How does a small protein hold on to a surface that mixes exposed hydrocarbon with charges of both signs? This site, on a polyketide cyclase from Actinomycetes, spans a sheet, a charged helix and nearby loops. A binder has to cover the nonpolar groups without leaving charges cut off from water and unpaired.

Target sequence: MNGQPGATREFTIVRELEAPRELVFRAWTDPEHLTRWFGPRGCSTPRASIATDVRPGGTWRATMVLDETGQEFPTGGFYLEVREPERLVLTWREPGGDDESVVTVVLADLGEGRTAMTFHQAGFTTEETRRGVHEGWSSAFDRLCEHVTDPEGKSA

The starting design is a 68-residue minibinder with two helices joined by a long loop: MTLEELERAIEREIEEYEQEEDFGPRYSEFGYPMGGVEYTEETMRREIEELRRILERVREKIRRERAQ

None of these binders has been made or tried in a laboratory; the structures and the effects on binding are all predictions. Every mutation is in the binder, and each mutant is compared with the working design, the best one up to that point.

## Mutant 1: L6Y and E50K

Problem: L6, in the binder's first helix, grazes target V14, A108, A116 and T118, while E50, in its second helix, just reaches target R15. What do L6Y and E50K do together?

Solution: The mutant ranks far lower and cannot be placed reliably on the target. Tyrosine may crowd the sheet, or lysine may be repelled by target R15, but this pair cannot separate the two effects.

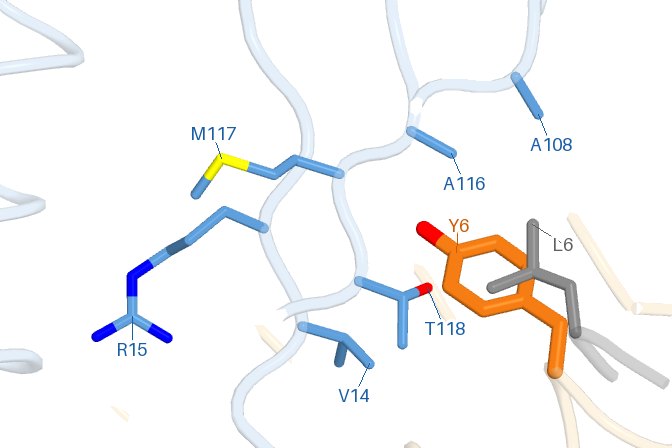
L6Y is shown near target V14, A108, A116 and T118, with the old side chain gray, the new one orange and target residues blue. Throughout, dashed lines are the polar contacts of just the one model drawn; the text follows the consensus of the predictions, so the two can differ.

## Mutant 2: E29P

Problem: E29, in the binder's long loop, rests against target F73. How does E29P fare?

Solution: It ranks lower, and its position on the target is uncertain. Proline restricts the backbone and removes an amide hydrogen, which may disturb the shape of the loop.

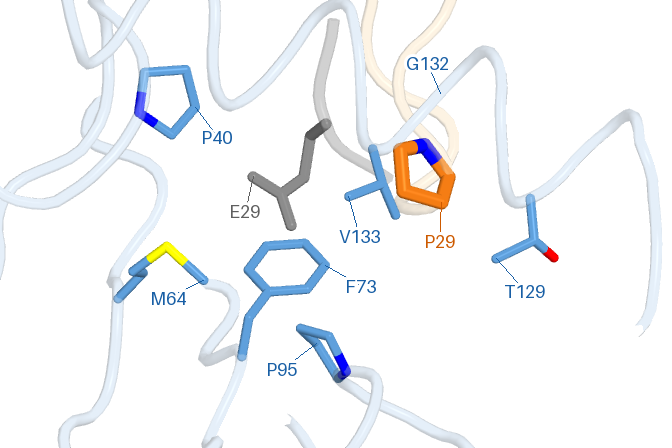
E29P is laid onto the earlier design's pose, near target F73, P95 and V133.

## Mutant 3: M1L

Problem: The binder's first residue, M1, lies against target T118. What follows from M1L?

Solution: This mutant ranks far lower, with no dependable model of the complex. Branched leucine may lack methionine's reach and flexibility, though the contacts do not explain so large a drop.

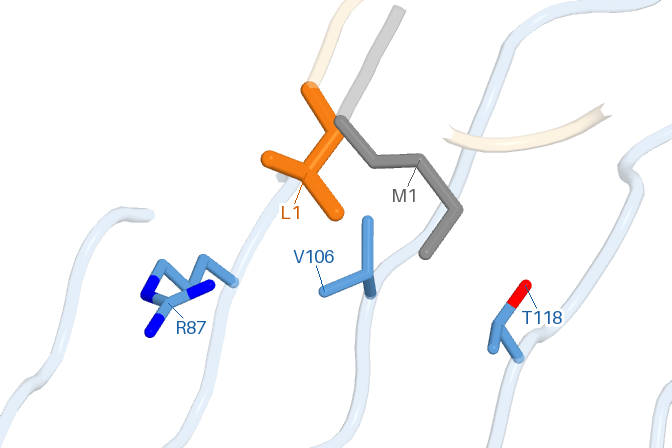
M1L appears beside target R87, V106 and T118.

## Mutant 4: L6Y

Problem: Binder L6 sits loosely over target V14, A108, A116 and T118. What does L6Y do alone?

Solution: Alone, it also ranks far lower and yields no trustworthy placement. Tyrosine is therefore enough to cause a large loss without E50K, perhaps because its ring is too bulky for the space above the sheet.

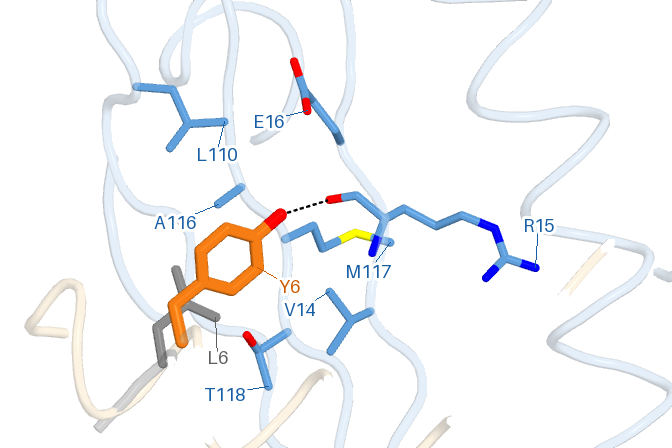
L6Y is drawn with target V14, L110, A116 and T118.

## Mutant 5: A9I

Problem: A9, in the binder's first helix, makes no consistent contact with the target. How does A9I compare?

Solution: The mutant ranks higher and becomes the working design. I9 lightly touches target T12, V14 and T118, and may extend the helix's nonpolar face over the sheet. Binder E13 now leans on target T12, giving up target I13 and a hydrogen bond to the backbone of target V14. Binder E20 also loses its salt bridge to target R131, so the contacts only partly explain the gain.

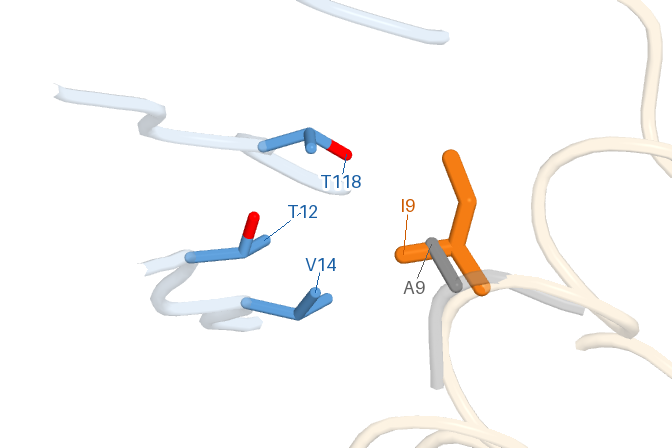
A9I is shown with target T12, V14 and T118.

## Mutant 6: I10H

Problem: I10, in the binder's first helix, presses against target V14. What is the effect of I10H?

Solution: Histidine ranks far lower, leaving the binding mode unresolved. Its polar ring is probably a poor partner for the methyl groups of valine.

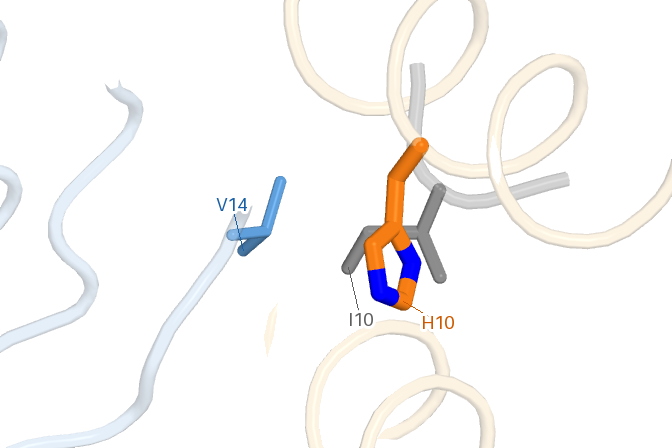
I10H appears next to target V14.

## Mutant 7: E47R and E50L

Problem: In the binder's second helix, E47 skims target R15 and S138, and E50 skims the same arginine. What comes of E47R with E50L?

Solution: The pair ranks far higher, and both mutations join A9I in the working design. R47 forms a salt bridge with target E135 and a hydrogen bond with target S138, while L50 lies against target R15. Pairing opposite charges and covering the arginine's hydrocarbon stem could each help, but neither mutation can be credited alone.

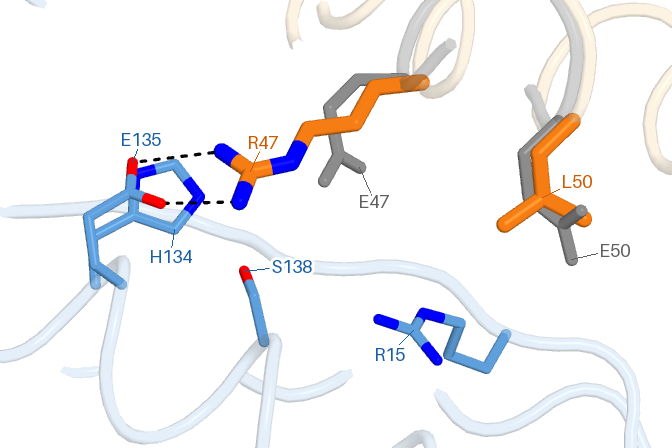
E47R and E50L are drawn with target R15, H134, E135 and S138.

## Mutant 8: I10V

Problem: Binder I10 still rests on target V14. How does I10V fare?

Solution: The ranking is about level, and the working design keeps isoleucine. V10 also meets target V14, suggesting that a slightly shorter branched hydrocarbon does the same job.

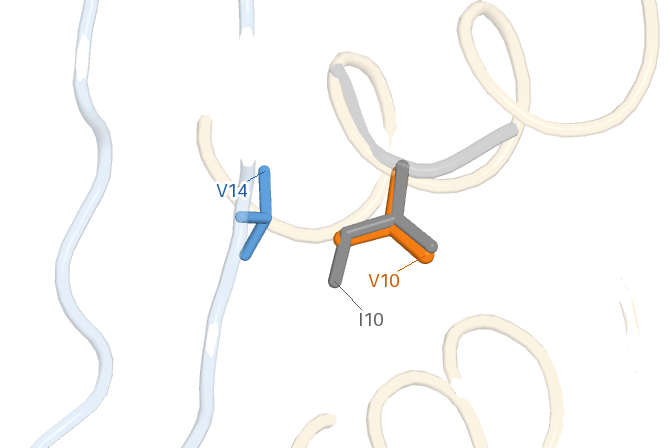
I10V is shown beside target V14.

## Mutant 9: M1T and L6F

Problem: Binder M1 now contacts target V106 and T118, and binder L6 brushes target V14, A108, A116 and T118. What happens with M1T and L6F?

Solution: Together they rank far lower, and the binder sits differently on the target. T1 has no lasting contact, while F6 lies on target V14. Both methionine's loss and an aromatic ring at position 6 echo earlier drops, so either could be responsible.

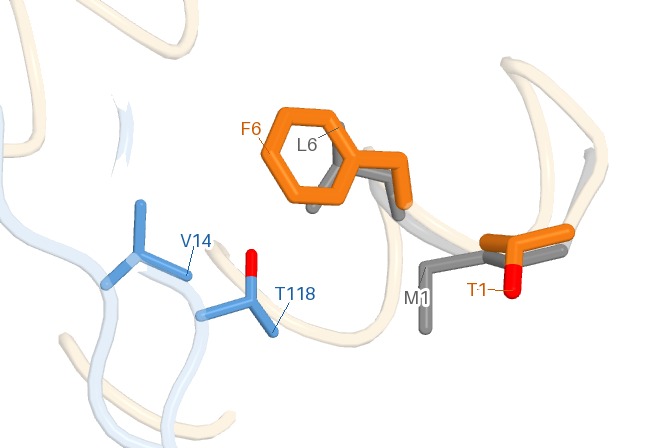
L6F and M1T appear with target V14 and T118, with the old binder laid onto the new pose.

## Mutant 10: E29H

Problem: In the working design, binder E29 lies against target F73 and P95. What does E29H do?

Solution: It ranks about the same and is not kept. H29 only grazes target P95, G132 and V133, which suggests that neither the negative charge nor close packing is essential here.

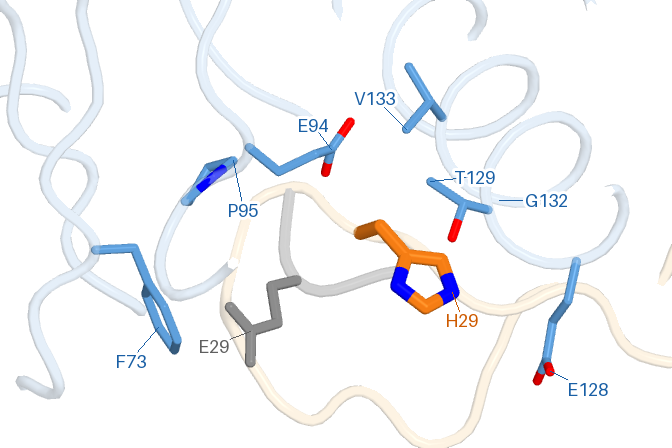
E29H is drawn near target F73, P95, G132 and V133.

## Mutant 11: G31W

Problem: G31, in the binder's long loop, makes faint contact with target P40 and G136. Where does G31W rank?

Solution: It ranks higher and enters the working design. W31 covers target P40, G132, E135 and G136 and hydrogen-bonds to the backbone of G132. Glycines leave a helix's backbone exposed, probably offering a shelf for the flat indole ring.

The loop also rearranges. Binder Y27 gains contact with target E128, and binder F30 trades target M64, W92 and G136 for C43 and F73.

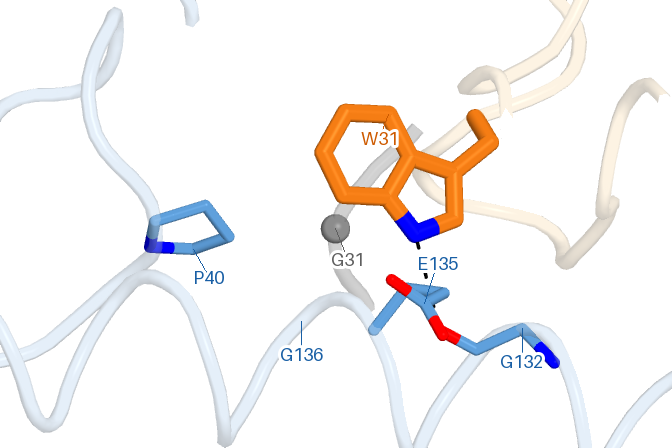
G31W is shown with target P40, G132, E135 and G136, with the old binder laid onto the new pose.

## Mutant 12: E29D and V58N

Problem: Binder E29 now rests on target P95, and V58, in the binder's second helix, just reaches target L110. How do E29D and V58N compare?

Solution: The mutant ranks far lower, and no reliable arrangement emerges. Aspartate shortens the loop side chain, while asparagine is a poor helix former and puts a polar group near leucine. Either or both might matter.

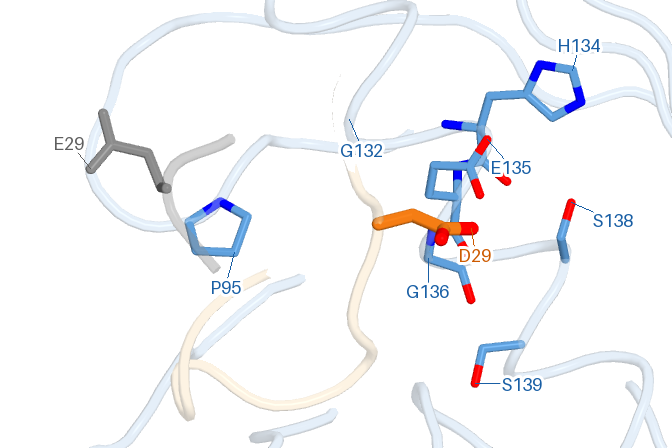
E29D is laid onto the earlier design's pose, with target P95, G132 and E135 among the residues drawn.

## Mutant 13: E13K

Problem: E13, in the binder's first helix, leans on target T12. What results from E13K?

Solution: The charge reversal ranks far lower, with no convincing fit to the target. E13 has no salt bridge to the target to lose, so its contacts do not account for the drop.

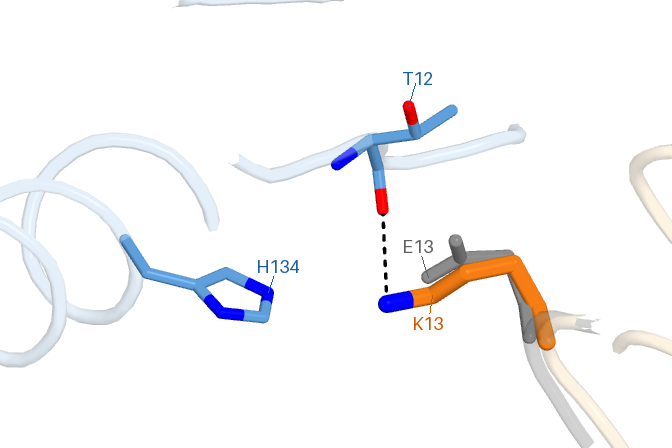
E13K appears with target T12 and H134.

## Mutant 14: I10W

Problem: Binder I10 sits against target V14. What about I10W?

Solution: Tryptophan ranks far lower, and the binder's placement is in doubt. With valine tolerated and both rings disfavored, this spot seems to suit only a compact nonpolar side chain.

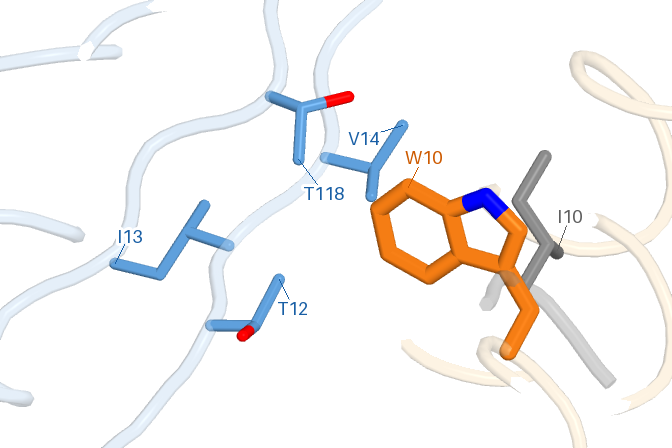
I10W is laid onto the earlier design's pose, near target T12, I13, V14 and T118.

## Mutant 15: W31G and V37A

Problem: Binder W31 covers target P40, G132, E135 and G136 and hydrogen-bonds to the G132 backbone, while V37, in the same binder loop, meets target E135. What do W31G and V37A do?

Solution: This pair ranks far lower, and the binder shifts. G31 merely brushes target F73, and A37 has no regular partner. Binder F30 leaves target C43 and returns to M64 and W92, binder Y27 and P33 lose target E128 and F73 respectively, and binder E29 nears the like charge of target E94. Losing tryptophan probably contributes, given the earlier gain from G31W, but the share due to V37A is unknown.

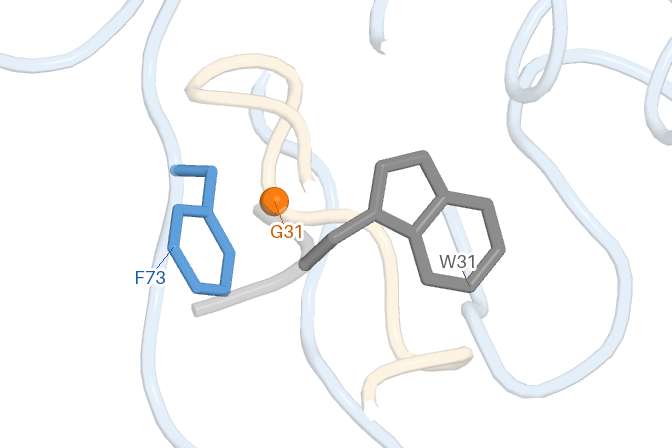
W31G is drawn with target F73, with the old binder laid onto the new pose.

## Mutant 16: V37R

Problem: Binder V37 lies against target E135. How does V37R fare?

Solution: Arginine ranks lower, so valine stays. R37 touches target E135 without forming a salt bridge. Binder F30 gains target M64, but binder E29 and P33 lose target P95 and F73 respectively. With binder R26 and R47 already paired to that glutamate, another arginine may only unsettle the loop.

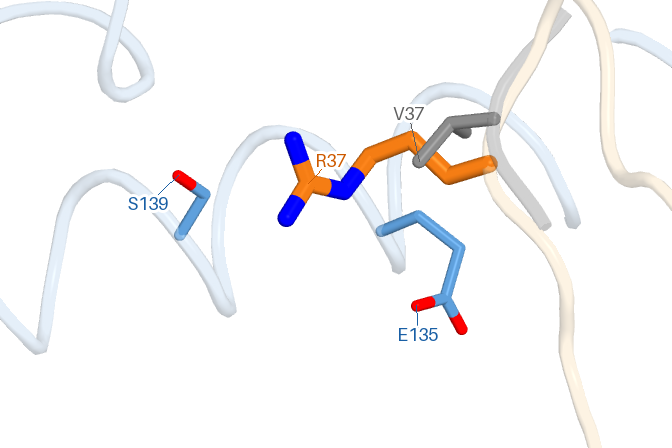
V37R is shown beside target E135 and S139.

## What this target wants

The best design carries A9I, G31W, E47R and E50L. It ranks far higher than the start, and its interface is predicted with confidence.

Final sequence: MTLEELERIIEREIEEYEQEEDFGPRYSEFWYPMGGVEYTEETMRRRIELLRRILERVREKIRRERAQ

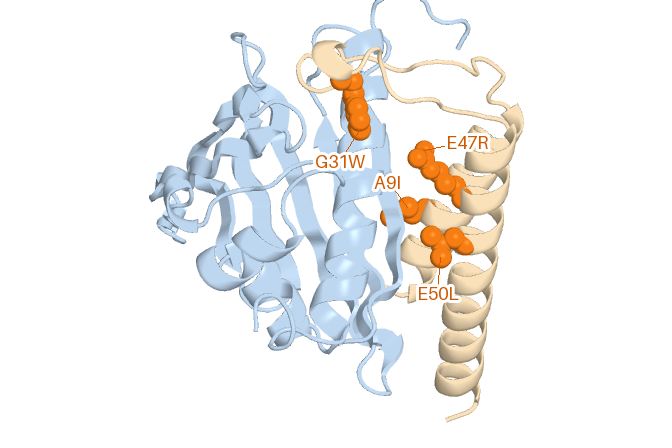
The final complex shows the target in pale blue and the binder in pale orange, with side chains that differ from the start as orange spheres.

Over the target's sheet, the predictions favor aliphatic binder side chains: methionine at position 1, leucine at 6, isoleucine at 9, and isoleucine or valine at 10. Binder I54 covers target V14, R15 and E16, and binder R57 pairs with target E16, though neither position is varied here.

Along the target's helix, they favor tryptophan at binder position 31, over target G132 and G136. They also favor, as a pair, arginine at binder position 47 facing target E135 and leucine at 50 against target R15. Binder D22 and R26 add modelled salt bridges to target R131 and E135 respectively, and binder F30 lies among target P40, C43 and F73. Binder position 29 accepts glutamate or histidine.

In the binder, the predictions argue against leucine at 1, tyrosine at 6, histidine or tryptophan at 10, lysine in place of glutamate at 13, proline at 29 and arginine in place of valine at 37.